Mutational analysis of a minibinder against a DUF4426 domain-containing protein

The target was a DUF4426 domain-containing protein from Betaproteobacteria, possibly a single domain of it, and the binder was a helical minibinder of 73 residues. All structures and binding outcomes described here were predicted computationally, not measured.

Target sequence: MPRLISRSLALLALFALATSAPAAGNLAPQTSSQSSVTVKVTPQSLAGAEWAFELVFDTHTQDLKDEPLNSAVLVVDGGAPSAATDWKGDAPGGHHRKGVLRFKAPPGSAANVELRLKRPAESAPRVFRWQLR

Starting binder: QLQFTEEELRELIGEEYPEFLKLFIERFRERLGREPSKEERVQGAEYYYIMRNFFDSMEEVIEAFLDWYEARQ

In silico complex, binder last:
Amino acid sequence: MPRLISRSLALLALFALATSAPAAGNLAPQTSSQSSVTVKVTPQSLAGAEWAFELVFDTHTQDLKDEPLNSAVLVVDGGAPSAATDWKGDAPGGHHRKGVLRFKAPPGSAANVELRLKRPAESAPRVFRWQLR
Amino acid sequence: QLQFTEEELRELIGEEYPEFLKLFIERFRERLGREPSKEERVQGAEYYYIMRNFFDSMEEVIEAFLDWYEARQ
């Protein structure tokens, strides 16, 4: 195997893992494991005026300093990105963090829901997707 | 559709707002061949505020907005 593959394959595998995650059923949890940090996102409510997502961060090696309120966006059916309206969770720091991120529900019915999360020191956002119809 | 008013965006973006607006108008004009409306300037400002942490520079955010916006025209 060429020596370039050891770095390029890790980068390509990272992108492939981020892009090859299967479309989940309705509200199934979505998990992203890269850079020694696992993030699991579980929609708690995608009905009514406010949508809620549980976020769980786990790592063996990093100090988790994320500020999800200011680093996550919601995109529905290719529309304009939306900012989160609330985050209630564990304080920054440590190796395990859990909380609930909320967004104002977009108008109309939704088919494709996408949550994008920009983690500190990660060059590409993590993308979590649900197909509701 | 908009989460923020123009007044709110001026405050949230803060000291960068005049630089953002100048660059946004210049890039919009260059790519779309016309001046942005007041509503289009507010849409661009909101996109910038929401998305600025996902890019390395103000220019990259503006170009990403224009890519998204042109696809909708």

The site on the target comprised strand residues A72, V73, R116 and L117, the loop from D77 to A83, and the further loop residues S71, K118 and P125. The starting binder met it with Q3 in a loop, Y47, I50, M51, N53 and F54 in helix 3, and W68 and R72 in helix 4. Each variant was made from, and compared with, the best design so far, termed the incumbent. Mutations always refer to the binder.

1. In the model, N53→G appeared to leave the binder far worse at binding. N53 had donated a hydrogen bond to the backbone of target N70, whereas glycine only grazed target K118, and binder I50 lost contact with target V73. These losses may have mattered in this particular sequence, as may glycine's low helix propensity.

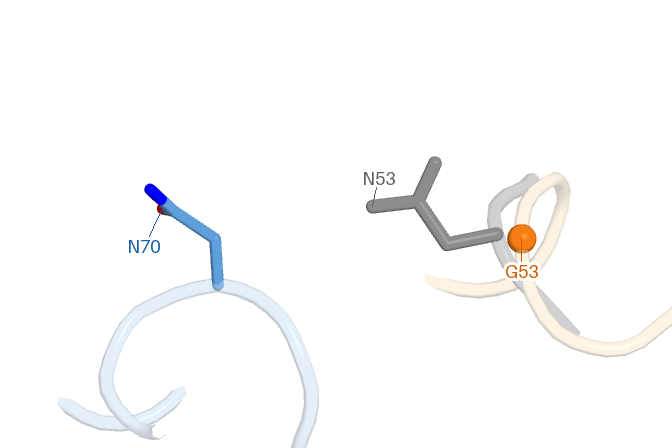
N53→G near target N70, with the old side chain in gray, the new in orange and target residues in blue. Dashes in these pictures mark polar contacts in a single prediction; only those that persist from model to model count as bonds in the text.

2. E16→D + Y47→W + N53→G made the design a stronger predicted binder, and it became the incumbent. Position 16, in helix 2, made no stable contact before or after, W47 rested on target P81 as tyrosine had, and G53 again gave up the bond to target N70. Since N53→G alone had been harmful, one or both companions evidently compensated. The larger indole against proline was a plausible cause, but was not isolated.

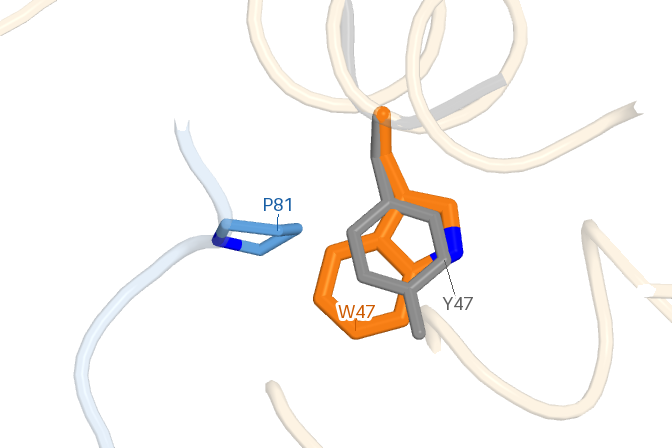
Y47→W beside target P81, with the old binder superimposed on the new pose.

3. In silico, the affinity of M51→F + F54→Q + D67→I declined sharply, and the variant could not be placed reliably. M51 had lain against target V73 and P81, and F54 against target V73, R116, K118 and P125, while D67 in helix 4 had no lasting contact. A rigid ring at 51 or a polar amide at 54 may have disrupted this largely nonpolar packing.

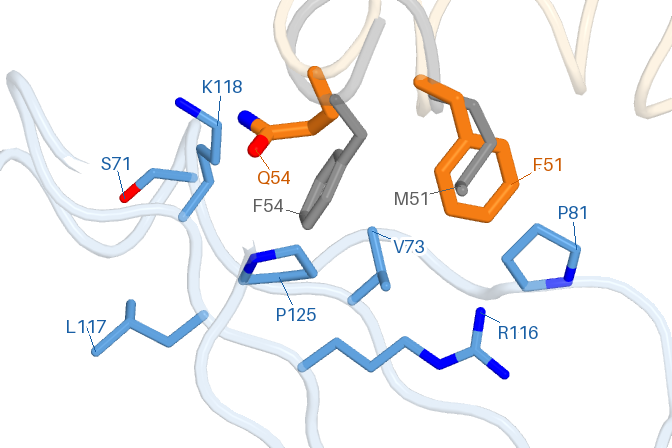
F54→Q and M51→F, overlaid on the earlier pose, with target residues including V73, P81, R116 and P125.

4. The modelled grip of Q3→F was much looser than the incumbent's. Glutamine had contacted target S82 and A83 and hydrogen-bonded to the A83 backbone. A phenyl ring cannot form that bond, which, with its bulk, may explain why no dependable binding mode emerged.

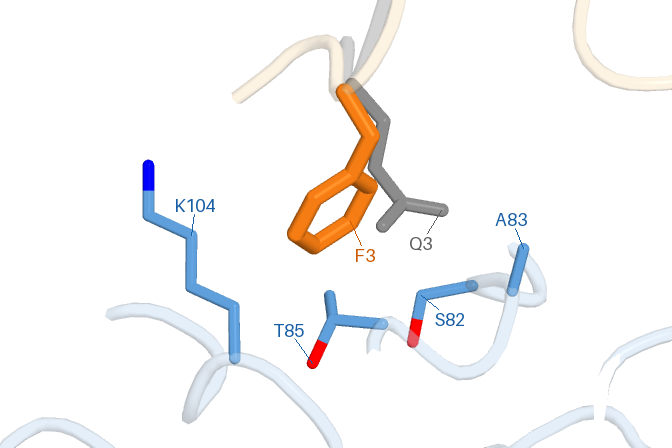
Q3→F with target S82, A83, T85 and K104.

5. The M51→F + F54→H + E70→D variant was predicted to bind far worse, and its position on the target was uncertain. E70, in helix 4, had made no persistent contact, so suspicion fell on the two residues covering target V73. Histidine is aromatic but smaller and more polar than phenylalanine; as in variant 3, however, the effect at 54 could not be separated from that of M51→F.

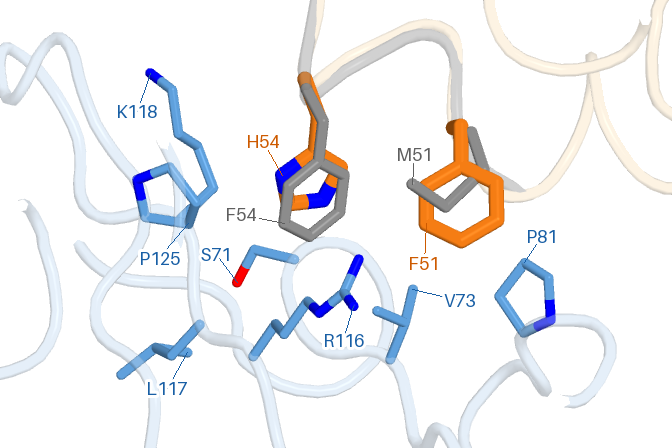
F54→H and M51→F, overlaid on the earlier pose, with target residues including V73, P81, K118 and P125.

6. Compared with the incumbent, I50→R produced much looser computed binding. Isoleucine had nestled among target V73, P81, S82 and A83, whereas arginine met target N70 in a different binding arrangement. The original site probably could not accommodate a long, charged side chain.

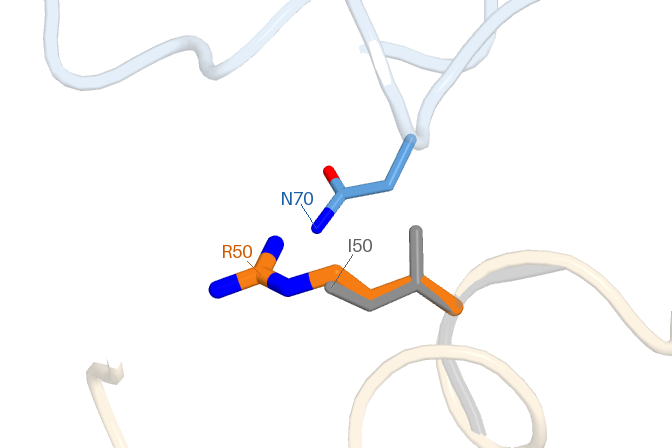
I50→R near target N70, with the old binder superimposed on the new pose.

7. In the model, V42→A appeared to leave binding no better or worse, and it was not retained. Neither side chain at this helix 3 position engaged the target consistently. Binder F54 gained contact with target S71, without evident benefit.

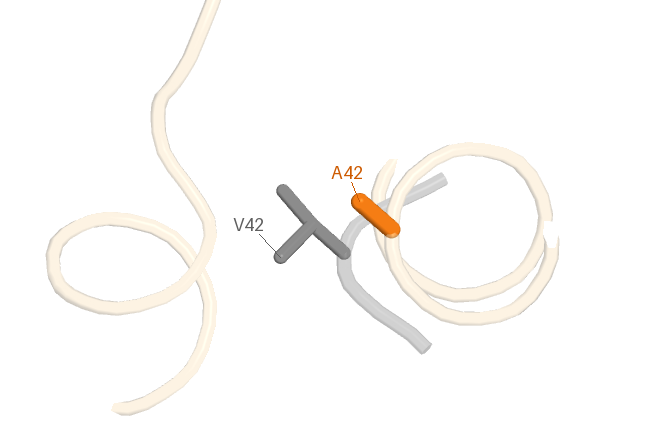
V42→A, with no target residue near enough to be drawn.

8. W47→I + I50→W + M51→L left a far weaker predicted binder with no well-defined placement. The original residues had all contacted target P81, so this face of helix 3 was reshaped wholesale. Tryptophan may have been too large for position 50, although losing the ring at 47 or adding a branch at 51 could also have contributed.

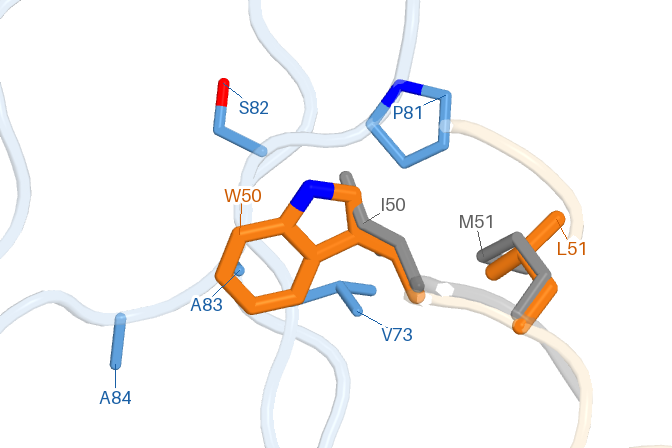
I50→W and M51→L, overlaid on the earlier pose, with target V73 and P81 to A84.

9. In silico, the affinity of F54→M declined relative to the incumbent. Methionine kept target V73, K118 and P125 and added S71 and A72, but lost R116; binder Q3 also ceased to pack against target A83. A flat ring may suit this surface better than a flexible chain, even one that reaches additional residues.

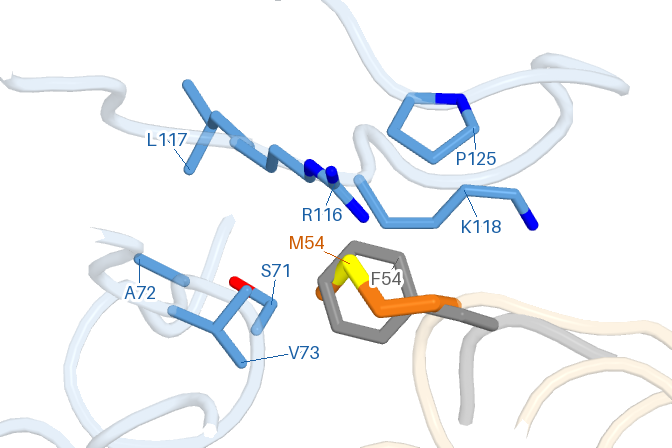
F54→M among target S71 to V73, R116 to K118 and P125.

10. The predicted grip of F4→L + M51→V + E70→D was much looser, and no credible complex was obtained. Loop residue F4 had only brushed target A83, and E70 had no regular partner. Valine, shorter than methionine and less favorable in a helix, may have failed to reach target V73 and P81, though it was not tested alone.

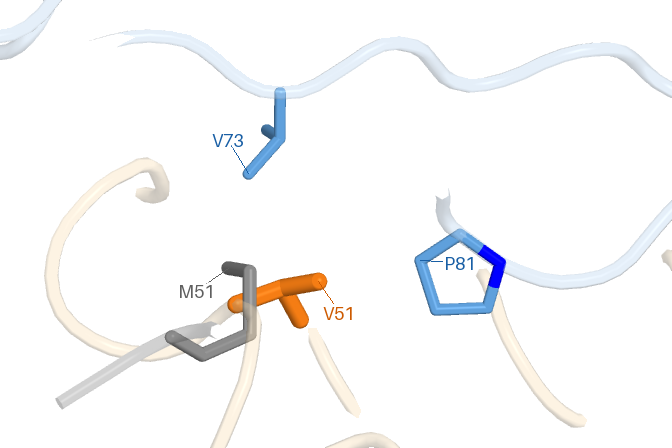
M51→V with target V73 and P81.

11. The R31→K + F54→M + R72→K variant was predicted to bind worse. M54 again exchanged target R116 for S71 and A72, K72 lost arginine's marginal contact with target G78 and G79, and position 31 in helix 2 remained uninvolved. Given variant 9, F54→M could have sufficed to explain the decline.

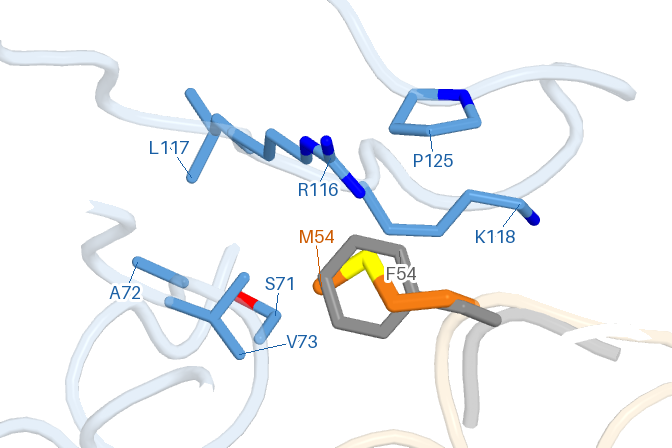
F54→M with target residues including S71, A72, V73 and R116.

12. A64→D produced tighter computed binding than the incumbent and was carried forward. Neither residue at this helix 4 position held a stable contact, but binder W47 now also reached target A80, and F54 reached target S71. The effect was presumably indirect, and the contacts did not reveal its cause; the S71 contact had also appeared in the neutral variant 7.

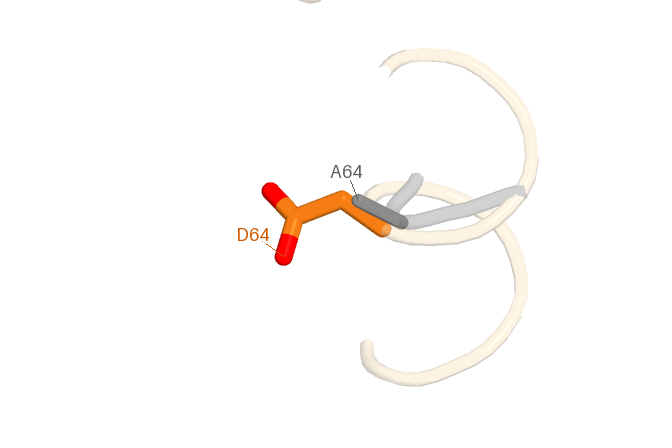
A64→D, with no target residue close enough to be shown.

13. In the model, Q3→K appeared to leave the binder worse at binding than the new incumbent. Lysine only skimmed target A83 and T85 and made no backbone hydrogen bond, while binder I50 lost target V73, S82 and A83. This suggested that glutamine also helped to keep helix 3 seated.

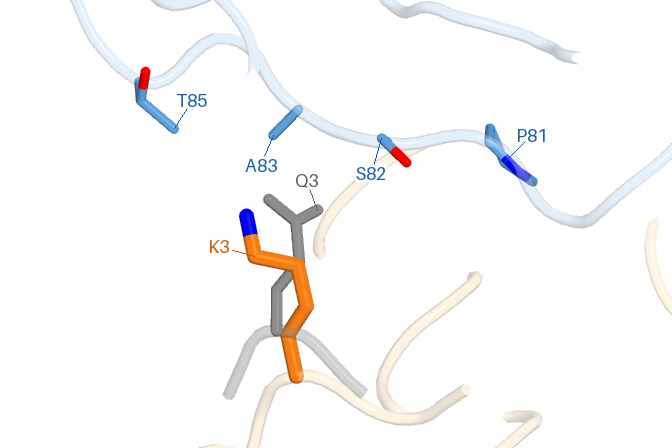
Q3→K with target P81, S82, A83 and T85.

14. Q3→M + I50→L + G53→N left a weaker predicted binder. M3 still lay against target S82 and A83 but lacked the hydrogen bond, L50 no longer reached target V73, and F54 lost target S71. The restored N53 made only glancing contact with target N70 and K118. Either the missing bond or the altered branching at 50 could have been responsible.

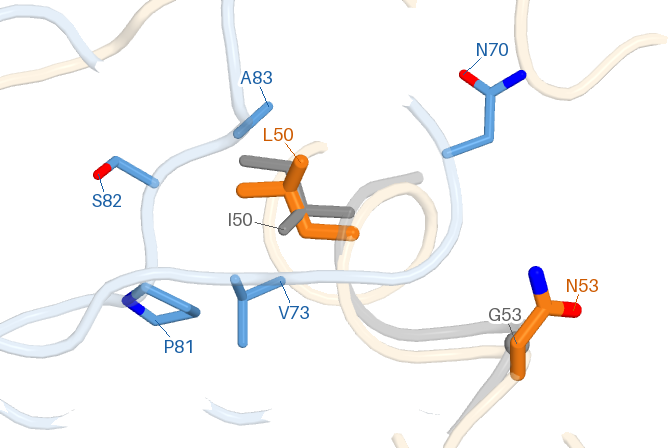
I50→L and G53→N with target N70, V73 and P81 to A83.

15. In silico, the affinity of Q43→M + W47→Y + F55→Y declined. Positions 43, in helix 3, and 55, in a loop, had no sustained contact in either form, while Y47 kept target P81 but lost A80. This agreed with variant 2 in pointing to the larger ring, again without isolating it.

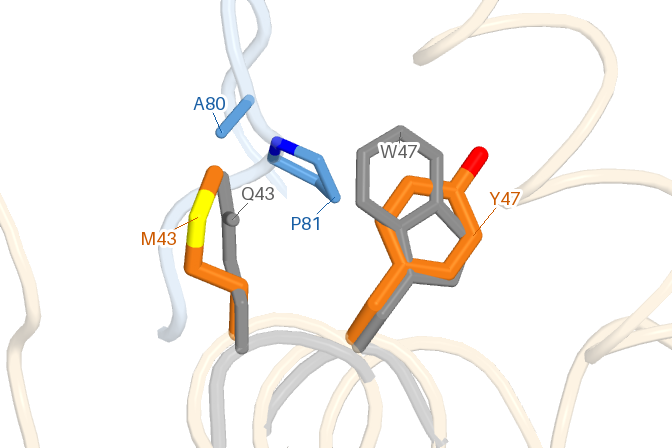
W47→Y and Q43→M with target A80 and P81.

16. The modelled grip of Q3→V + F54→I + W68→M was far looser, and no trustworthy placement was found. Q3 had bonded to the backbone of target A83, F54 had covered the patch around target V73 and R116, and W68 had bonded to the backbone of target G78 while lying on G79 and A80. The aliphatic replacements offered neither rings nor hydrogen-bond donors, so several anchors probably failed together.

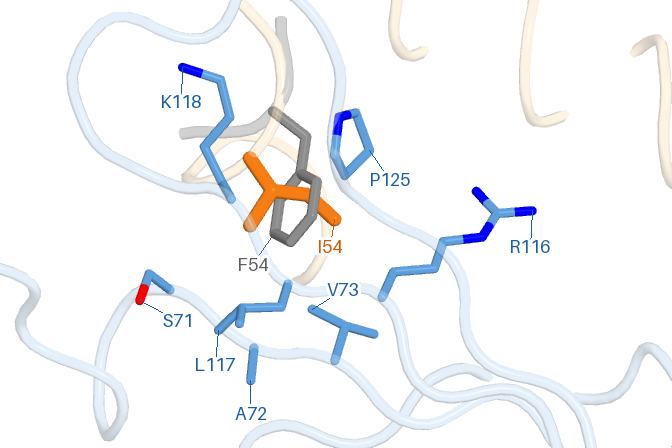
F54→I among target S71 to V73, R116 to K118 and P125.

The best design overall was variant 12, which carried E16→D + Y47→W + N53→G + A64→D. It was predicted to bind far better than the starting binder, through a confidently modelled interface.

Final binder: QLQFTEEELRELIGEDYPEFLKLFIERFRERLGREPSKEERVQGAEWYYIMRGFFDSMEEVIEDFLDWYEARQ

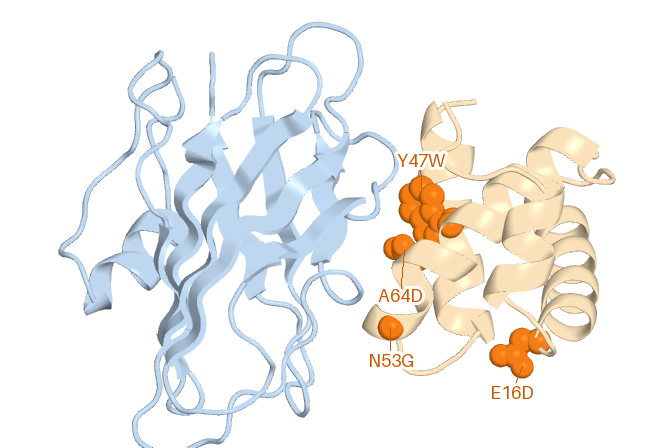
The final complex, with the target in pale blue, the binder in pale orange and side chains that differ from the start as orange spheres.

Taken together, the predictions favored a nonpolar face on helix 3 over target V73 and P81. This comprised a broad aromatic, W47, against target A80 and P81; a compact, branched I50 spanning V73 and P81 to A83; a flexible M51 across V73 and P81; and a phenyl ring, F54, among V73, R116, K118 and P125. Binder Q3 supplied a hydrogen bond to the target backbone at A83, and W68 and R72 did so at G78. Aspartate was favored at binder position 64 despite lacking a steady contact, whereas G53 was accepted only alongside D16 and W47. Single mutations argued against phenylalanine or lysine at 3, arginine at 50 and methionine at 54; the case for preserving W47, M51, W68 and R72 rested on their contacts and on combined mutations, and was less certain.